# Substitutions in an antibody Fv against a Peptoniphilus DUF1659 domain-containing protein

Target sequence: MAVNVNDKKIMLKTVTSNTNPDGTVKKRSITVRNIDNNATNDSLYALSKGVGSLVDGSLASSSKITEEVFEEQA

Starting heavy and light chains: VH: QVQLVQSGAEVKKPGASVKVSCKAFGYTGIFSIVHWVRQAPGQGLEWVGWIIINNGDTRYAQKFQGRVTMTRDTSISTAYMELSRLRSDDTAVYYCARFEVSYIEISASWGQGTMVTVSS VL: DIQMTQSPSSVSASVGDRVTIACQASQYISNHLNWYQQRPGKAPQLLIYAASNLQSGVPSRFSGSGSGTDFTLTINSLQPEDFATYYCQQKYNSPRTFGGGTKLEIK

Co-folded model of the target and the binder:
């Protein structure tokens, strides 16, 4: 049985964090979908910095998520 | 340049609901978020909440939790704020503010405001 | 909730003056502070984000400084269009909260 990648999607996960008064860290994750498959890692990081500046907290991490949809070969 | 046009002024009785619209023209960033901010007559600004246009995720100020619902319809570039169980101290101008980012560029636009008057 | 205290609540000044507006947070907010300008009868507009970064189109006579809990908006060489109310807003935690505003009036 052989499978093919039917579709490929790139998403950008941005995590922001802030420190509570008691020293504990609170994190939030925001995933931006419909990213151009040709986006460079540098441009994705810049986008995460922009997203982080618009939501609460400070940029903690930036991750590219690649989803590949499998289908069975006919 | 992004322009935001809000729906017209509303007069409501206590206990009613209001739904304010905020339609965007002219720009779509890769990431967009709409904030709703209100201002009672002669008073300062008060944050109501935000909605992430990309996925519909919302965050509301605790005092509005359970009474406010923010939605969006991306097909017509419109965000909505619905406030229920209105009372006289909800009388205010309600603003939408749309923030967008396109990789290295951040933009911010405000709607003209929608006066909501709650009176018996 | 994080309380934001602005001072002064109003200030009278002349064209050409230098004006300083203070904003203090009730707890640490790093540099997550915005400044907004609201002219009479108009919607607020973003002036400064992340404490010190000028928004595109904002004249260089505006500057922001500070971090932690104490922040300052400075307007150098005041112009007629600068007479407005100024608000700080923290974006460190929800709910986002505004300062009470500082009304800048012509002397």
């Amino acid at each position: 049985m052989a499978v093919n990648v039917n579709d490929k999607k790139i998403m950008l996960k941005t995590v922001t964090s802030n420190t509570n008064p008691d020293g504990t860290v609170k994190k939030r994750s925001i995933t931006v979908r419909n990213i151009d498959n040709n986006a460079t890692n540098d441009s994705l990081y810049a986008l995460s910095k922009g997203v982080g500046s618009l939501v609460d907290g400070s940029l903690a991490s930036s991750s590219k998520i690649t989803e590949e949809v499998f289908e069975e070969q006919a | 340049q992004v322009q935001l046009v809000q729906s017209g002024a509303e007069v409501k009785k206590p206990g009613a609901s209001v739904k304010v619209s905020c339609k965007a023209f002219g720009y779509t960033g890769i990431f967009s978020i709409v904030h709703w901010v209100r201002q009672a007559p002669g008073q300062g600004l008060e944050w109501v909440g935000w909605i992430i246009i990309n996925n519909g995720d919302t965050r509301y100020a605790q005092k509005f939790q359970g009474r406010v619902t923010m939605t969006r319809d991306t097909s017509i570039s419109t965000a909505y704020m619905e406030l229920s169980r209105l009372r006289s101290d909800d009388t205010a101008v309600y603003y939408c503010a749309r923030f967008e980012v396109s990789y290295i560029e951040i933009s911010a636009s405000w709607g003209q405001g929608t006066m909501v008057t709650v009176s018996s | 909730d994080i309380q934001m205290t602005q001072s002064p609540s109003s200030v009278s000044a002349s064209v050409g003056d230098r004006v300083t507006i203070a904003c203090q947070a009730s707890q640490y907010i790093s540099n997550h502070l915005n400044w907004y300008q609201q002219r009479p009868g108009k919607a607020p507009q973003l002036l400064i984000y992340a404490a010190s970064n000028l928004q595109s189109g904002v004249p260089s006579r505006f500057s922001g400084s500070g971090s932690g809990t104490d922040f300052t908006l400075t307007i150098n060489s005041l112009q007629p269009e600068d007479f407005a109310t100024y608000y700080c807003q923290q974006k460190y935690n929800s709910p986002r909260t505004f300062g009470g505003g500082t009304k800048l009036e012509i002397k």

The site on this DUF1659 protein centres on a helix bearing Leu47, Gly50, Val51 and Leu54, beside strand residues Ile30 and Val32. The heavy chain covers this hydrophobic surface, while the light chain meets a more polar region around target Asp56, Gly57 and Ser58.

All structures and binding outcomes here are computed by a model, not measured. Binder residues are labelled heavy or light, and numbering is sequential along each chain. Each candidate is compared with its parent, the best design so far.

## Heavy Ile30 to Leu and heavy Ile104 to Asn

Do these two substitutions raise binding?

Prediction: They do. In CDR-H1, heavy Leu30 rests against target Leu47 as isoleucine does, while heavy position 104 in CDR-H3 only grazes target Ala46 either way. Heavy Tyr103 gains contacts with target Asp36 and Ala39, but some light-chain contacts disappear. Neither substitution can be credited alone, and both are carried forward.

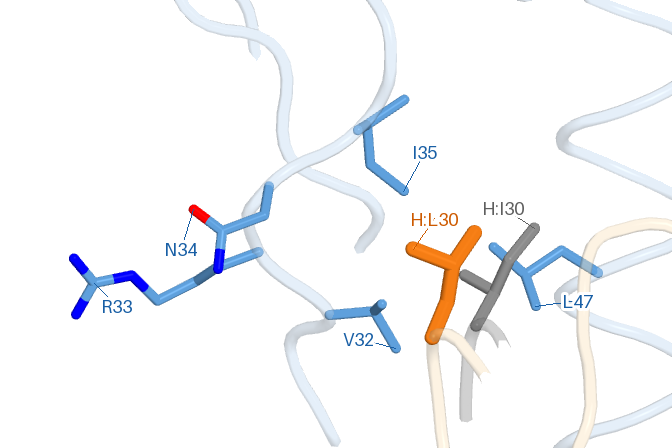
Heavy Ile30 to Leu near target Val32, Ile35 and Leu47, with the old side chain gray, the new one orange and target residues blue. In every panel, a dashed line is a polar contact in that particular model; the description keeps to bonds found in a majority of the models.

## Heavy Phe31 to Tyr

Does this substitution undermine what the parent already does well?

Prediction: Yes, it weakens binding. This CDR-H1 phenylalanine sits among target Ile30, Val32, Val51, Leu54 and Val55. Tyrosine keeps these neighbours except Leu54, and its hydroxyl is probably costly to bury in so hydrophobic a patch. The parent stays.

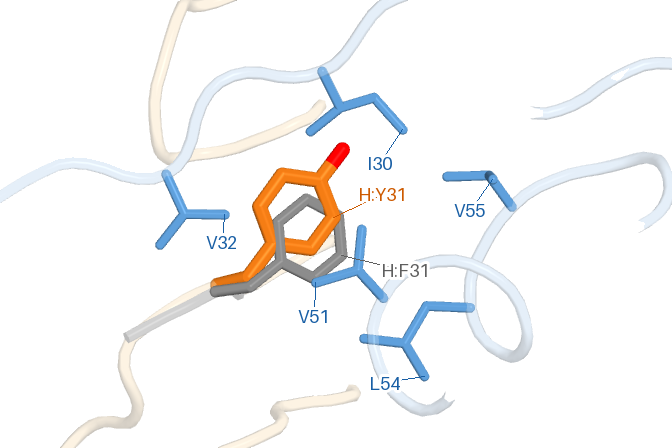
Heavy Phe31 to Tyr, with target Ile30, Val32, Val51, Leu54 and Val55.

## Heavy Arg59 to Lys and heavy Val101 to Ala

Does this candidate lose affinity for the target?

Prediction: No, it gains affinity. In CDR-H2, lysine gives up arginine's salt bridge to target Asp56 and remains near the like charges of target Lys26 and Arg28. In CDR-H3, valine touches target Leu47, Gly50 and Leu54, whereas alanine touches only Gly50; heavy Ile106 now meets target Leu54. A smaller side chain may let the loop settle against the helix, though the effects are not separated. This becomes the parent.

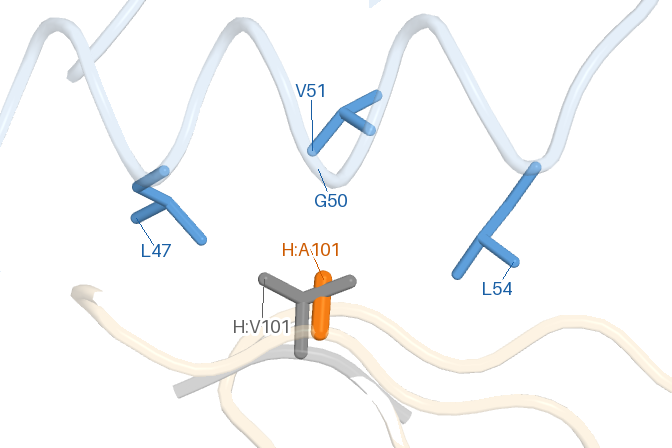
Heavy Val101 to Ala, with target Leu47, Gly50, Val51 and Leu54.

## Heavy Leu30 to His and light Arg96 to Gly

How does this candidate bind compared with the parent?

Prediction: It binds about as the parent does. Histidine preserves the packing against target Leu47. Glycine in CDR-L3 removes a salt bridge to target Asp56 and a hydrogen bond to the target Leu54 backbone. New contacts from heavy Tyr103, light His32 and light Tyr92 may compensate. Neither substitution is kept.

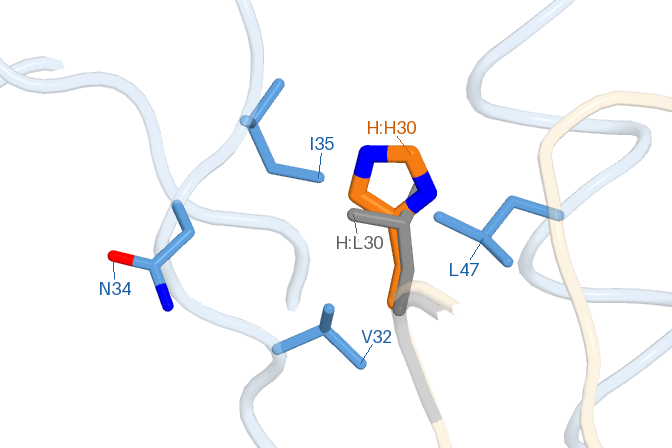
Heavy Leu30 to His, with target Val32, Ile35 and Leu47.

## Heavy Asp57 to Met and heavy Ser102 to Thr

Does this pair enhance binding?

Prediction: No, binding is essentially unaltered. Methionine in CDR-H2 loses the salt bridge to target Arg28 and only brushes target Ser29 and Ile30, suggesting the bridge is dispensable. Heavy position 102 stays at the fringe of target Leu47. The parent stands.

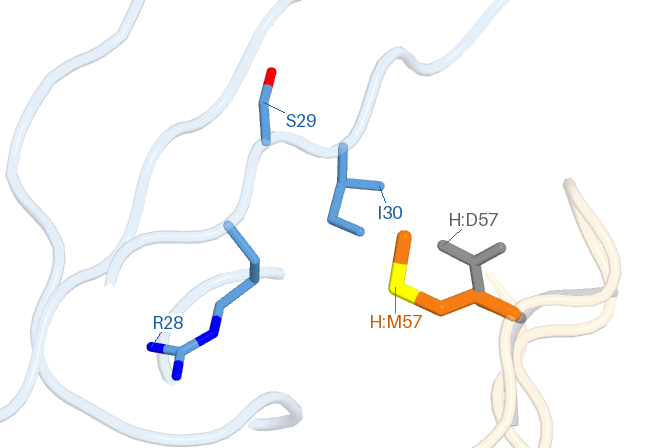
Heavy Asp57 to Met, with target Arg28, Ser29 and Ile30.

## Heavy Ser102 to Met

Does methionine at this CDR-H3 position raise binding?

Prediction: It doesn't; binding is flat. Despite its length, methionine makes no more of target Leu47 than serine does, so this side chain probably contributes little. It is not kept.

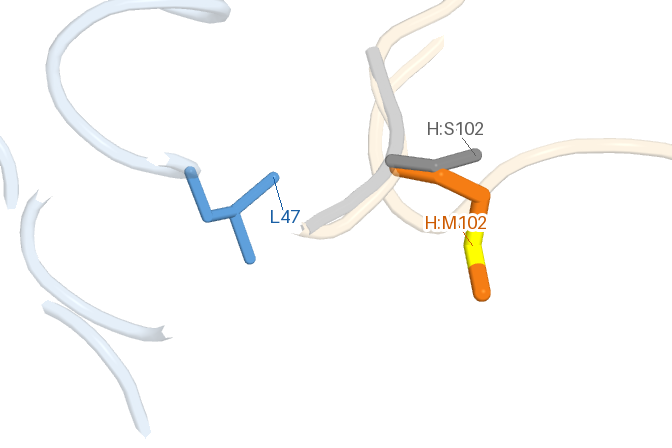
Heavy Ser102 to Met, with target Leu47.

## Light Lys91 to Met

Does this CDR-L3 substitution undermine the parent's binding?

Prediction: No, it keeps pace. Methionine lacks the amine for lysine's hydrogen bond to the target Val55 backbone. Light His32 and light Tyr92 gain backbone bonds to target Gly57, perhaps offsetting the loss. Lysine stays.

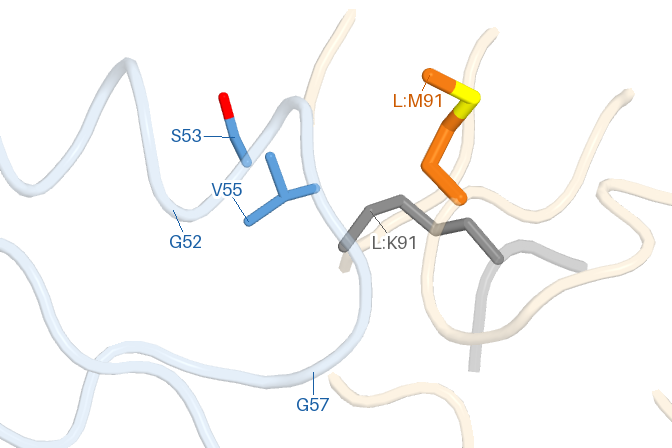
Light Lys91 to Met, with target Ser53, Val55 and Gly57.

## Heavy Trp50 to Arg and heavy Ile106 to Gln

Does this candidate lose affinity?

Prediction: No, affinity is preserved. In CDR-H2, tryptophan lies against target Arg28, while its replacement finds no lasting partner. In CDR-H3, glutamine trades packing against target Gly50 and Leu54 for a hydrogen bond to target Ser53. Added light-chain contacts may help balance the exchange. The parent is unchanged.

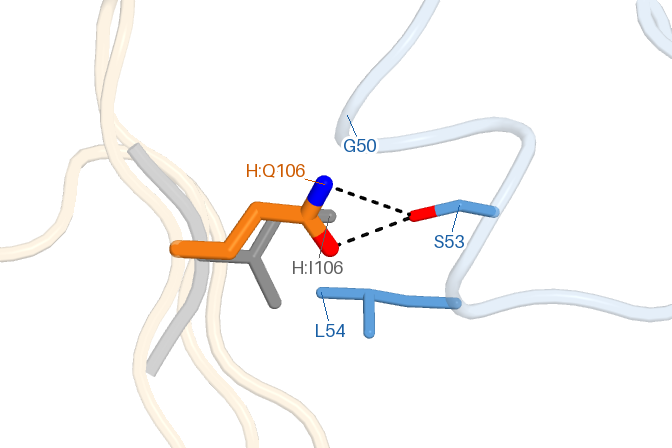
Heavy Ile106 to Gln, with target Gly50, Ser53 and Leu54.

## Light Lys91 to His

How does the histidine candidate compare with the parent?

Prediction: It binds about equally well. The ring leans on target Ser53 in place of lysine's hydrogen bond to the target Val55 backbone, apparently an even trade in this parent. It is not carried forward.

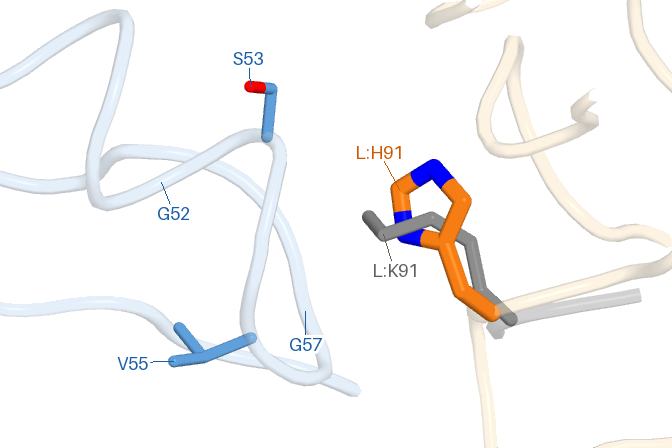
Light Lys91 to His, with target Ser53, Val55 and Gly57.

## Light Ser94 to Thr

Does threonine at this CDR-L3 position enhance binding?

Prediction: No, binding is much the same. Threonine retains a hydroxyl but loses serine's hydrogen bond to target Asp56, which suggests that this bond matters little here. Serine stays.

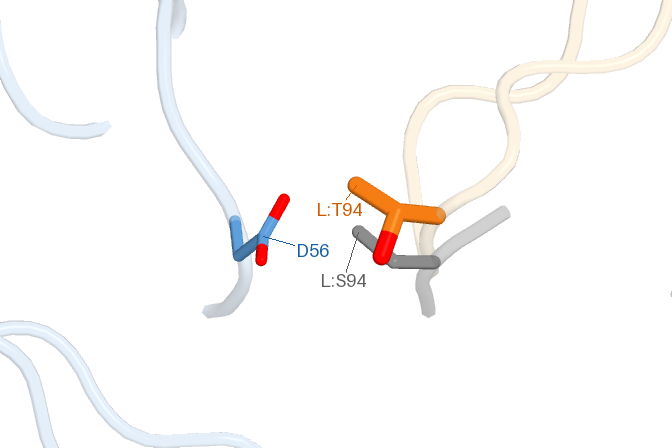
Light Ser94 to Thr, with target Asp56.

## Heavy Leu30 to Trp and heavy Tyr103 to Arg

Do these substitutions raise binding?

Prediction: They don't; they lower it sharply. Tryptophan keeps target Leu47 and also reaches target Ile35 and Asp36. In CDR-H3, tyrosine bonds to the target Asp36 backbone and lies across target Ala39, Ser43 and Leu47; arginine retains only Ser43. Replacing that ring with a flexible, charged chain is a plausible cause, although tryptophan's bulk may contribute. Both are dropped.

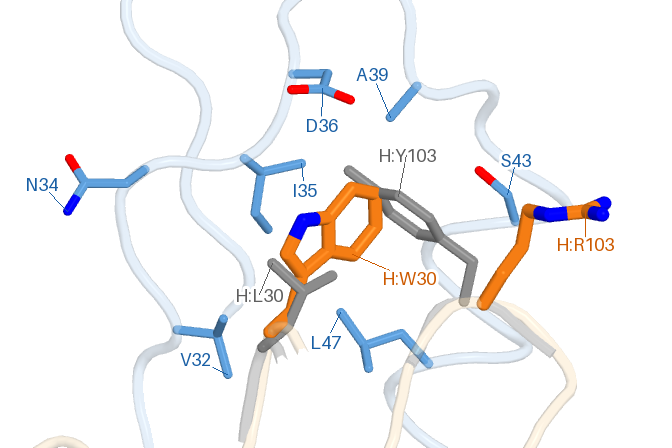
Heavy Tyr103 to Arg and heavy Leu30 to Trp, with target Ile35, Asp36, Ala39, Ser43 and Leu47.

## Light Asn93 to His

Does this substitution undermine the parent's hold on the target?

Prediction: No, it holds level. Either side chain at this CDR-L3 position only skims target Thr19, leaving the contacts unchanged. Asparagine stays.

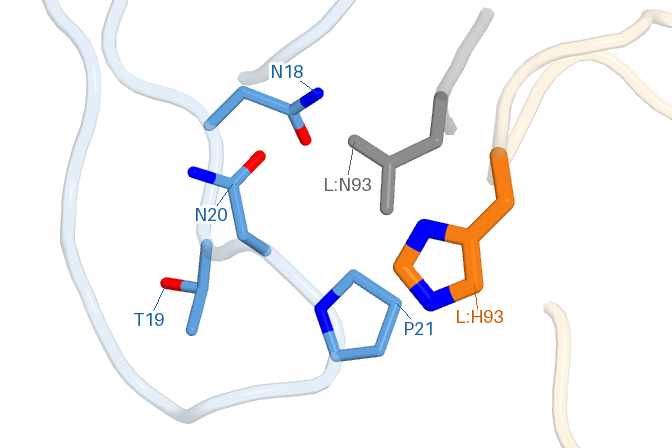
Light Asn93 to His, with target Asn18, Thr19, Asn20 and Pro21.

## Heavy Phe31 to Leu

Does the leucine candidate lose affinity?

Prediction: No, affinity is about the same. Leucine keeps target Val32 and Val51 but gives up target Ile30, Leu54 and Val55, while heavy Ala101 gains target Val51. Set beside tyrosine, this suggests that staying nonpolar matters more here than covering the whole patch. Phenylalanine stays.

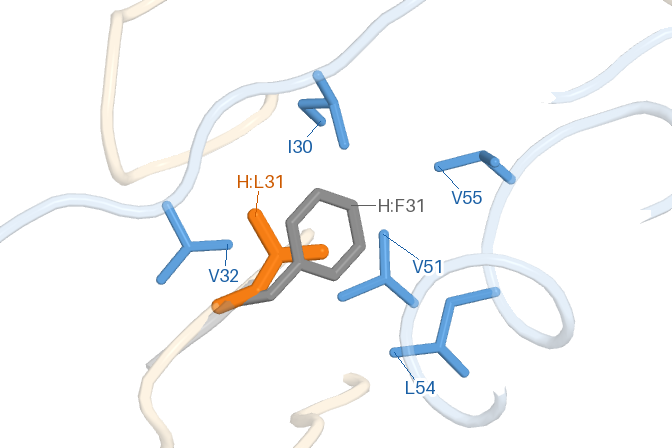
Heavy Phe31 to Leu, with target Ile30, Val32, Val51, Leu54 and Val55.

## Light His32 to Asn

How does this CDR-L1 candidate bind compared with the parent?

Prediction: It binds more tightly. The parent's histidine hardly reaches target Gly57 and Ser58, whereas asparagine fits against Gly57 and hydrogen-bonds to Ser58. The compact amide probably suits this stretch of the target better. Nearby, light Tyr49 meets target Ser53 and light Lys91 bonds to the target Gly52 backbone, although CDR-H2 loses contacts with target Arg28 and Ile30. This becomes the parent.

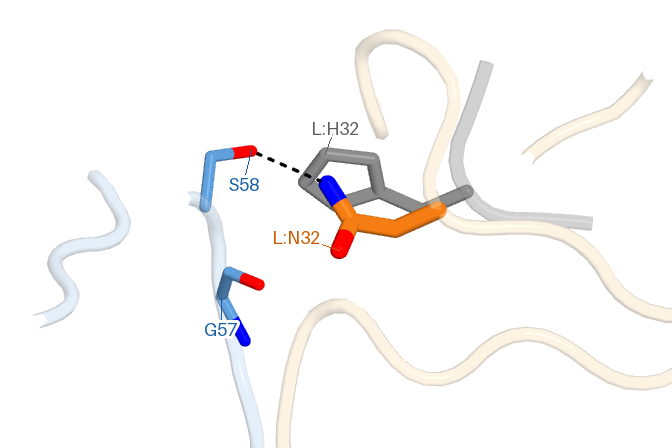
Light His32 to Asn, with target Gly57 and Ser58.

## Light Asn32 to His and light Ser94 to Lys

Does this pair enhance binding?

Prediction: No, it reduces binding. Histidine touches target Gly57 but loses the hydrogen bond to target Ser58, and lysine forfeits serine's bonds to target Asp56. Undoing the preceding substitution could explain the drop, so lysine's share is uncertain. Neither is kept.

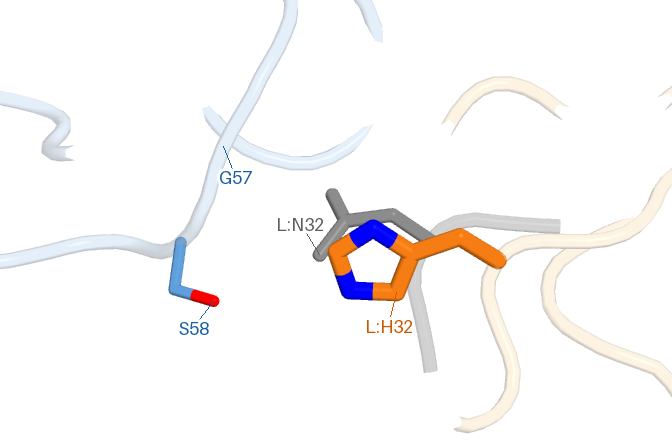
Light Asn32 to His, with target Gly57 and Ser58.

## Heavy Ala101 to Ile and light Lys91 to Asn

Does this combination raise binding?

Prediction: It doesn't; binding falls steeply. Isoleucine adds target Leu47 and Leu54 but loses target Val51, and heavy Leu30 leaves target Leu47, hinting at crowding. In this parent, light Lys91 bonds to the backbone of target Gly52, Val55 and Gly57; the shorter asparagine bonds only to that of target Ser53. Either change could be responsible, and the parent stands.

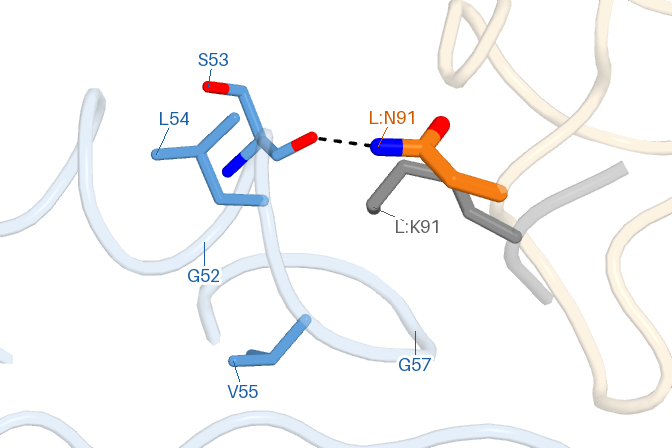
Light Lys91 to Asn, with target Gly52, Ser53, Val55 and Gly57.

## Heavy Ala101 to Tyr and light Ser94 to Glu

Do these substitutions undermine what the parent does well?

Prediction: Yes, binding weakens. Tyrosine spreads over target Ala46, Leu47 and Gly50 and bonds to the Ala46 backbone, but heavy Leu30 and heavy Tyr103 lose contacts, possibly through crowding. Glutamate forms salt bridges with target Lys26 and Arg28, yet replaces serine's bonds to target Asp56 with a nearby like charge. Either cost may outweigh the new contacts. Both are dropped.

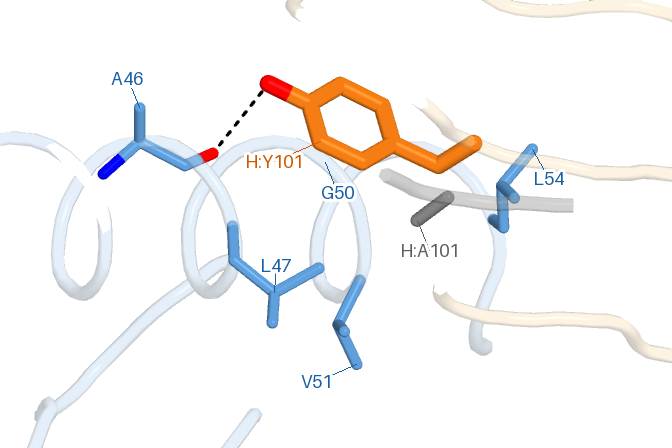
Heavy Ala101 to Tyr, with target Ala46, Leu47, Gly50 and Val51.

## Heavy Glu100 to Asp and light Lys91 to His

Does this candidate lose affinity?

Prediction: Yes, affinity is lost. Either acid at heavy position 100 in CDR-H3 only grazes target Leu54. Histidine engages target Ser53 but gives up lysine's backbone bonds to target Gly52, Val55 and Gly57. Histidine is neutral in the earlier parent, so lysine may matter more alongside light Asn32, though an effect of aspartate cannot be excluded. The parent stays.

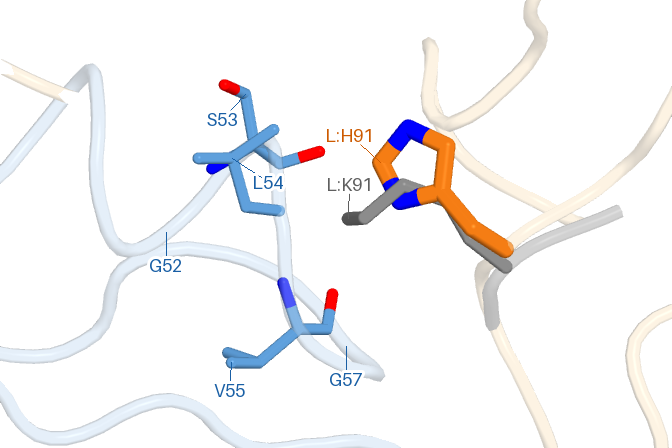
Light Lys91 to His, with target Gly52, Ser53, Val55 and Gly57.

## What this target wants from a binder

The best design carries heavy Ile30 to Leu, Arg59 to Lys, Val101 to Ala and Ile104 to Asn, plus light His32 to Asn. It is predicted to bind far better than the start, with a confidently modelled interface.

Its sequences: VH: QVQLVQSGAEVKKPGASVKVSCKAFGYTGLFSIVHWVRQAPGQGLEWVGWIIINNGDTKYAQKFQGRVTMTRDTSISTAYMELSRLRSDDTAVYYCARFEASYNEISASWGQGTMVTVSS VL: DIQMTQSPSSVSASVGDRVTIACQASQYISNNLNWYQQRPGKAPQLLIYAASNLQSGVPSRFSGSGSGTDFTLTINSLQPEDFATYYCQQKYNSPRTFGGGTKLEIK

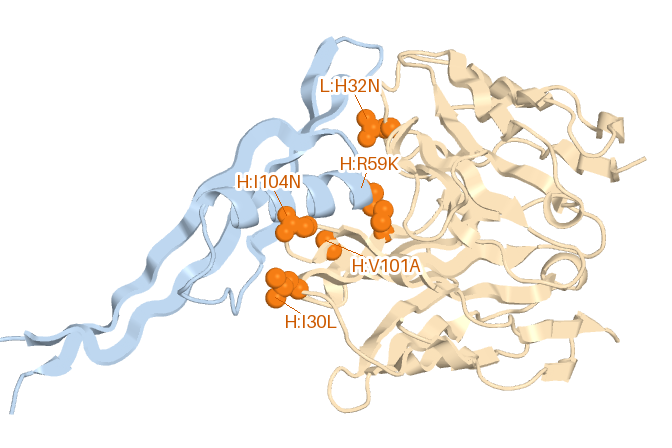
The whole final complex, with the target pale blue, the binder pale orange and side chains that differ from the start as orange spheres.

On the hydrophobic face, the predictions favor nonpolar phenylalanine or leucine at heavy 31, leucine at heavy 30 against target Leu47, a small residue at heavy 101 opposite target Gly50, and tyrosine at heavy 103 for packing and a backbone hydrogen bond. The last three preferences are inferred from paired substitutions.

On the polar side, they favor asparagine at light 32 against target Gly57 and Ser58, probably supported by lysine at light 91 reaching the target backbone. Serine or threonine suits light 94 beside target Asp56. Heavy 102 and light 93 tolerate the changes tried, and individual salt bridges appear expendable.

The predictions argue against tyrosine at heavy 31 and, less certainly, against bulk at heavy 101, losing the ring at heavy 103, or a charge at light 94.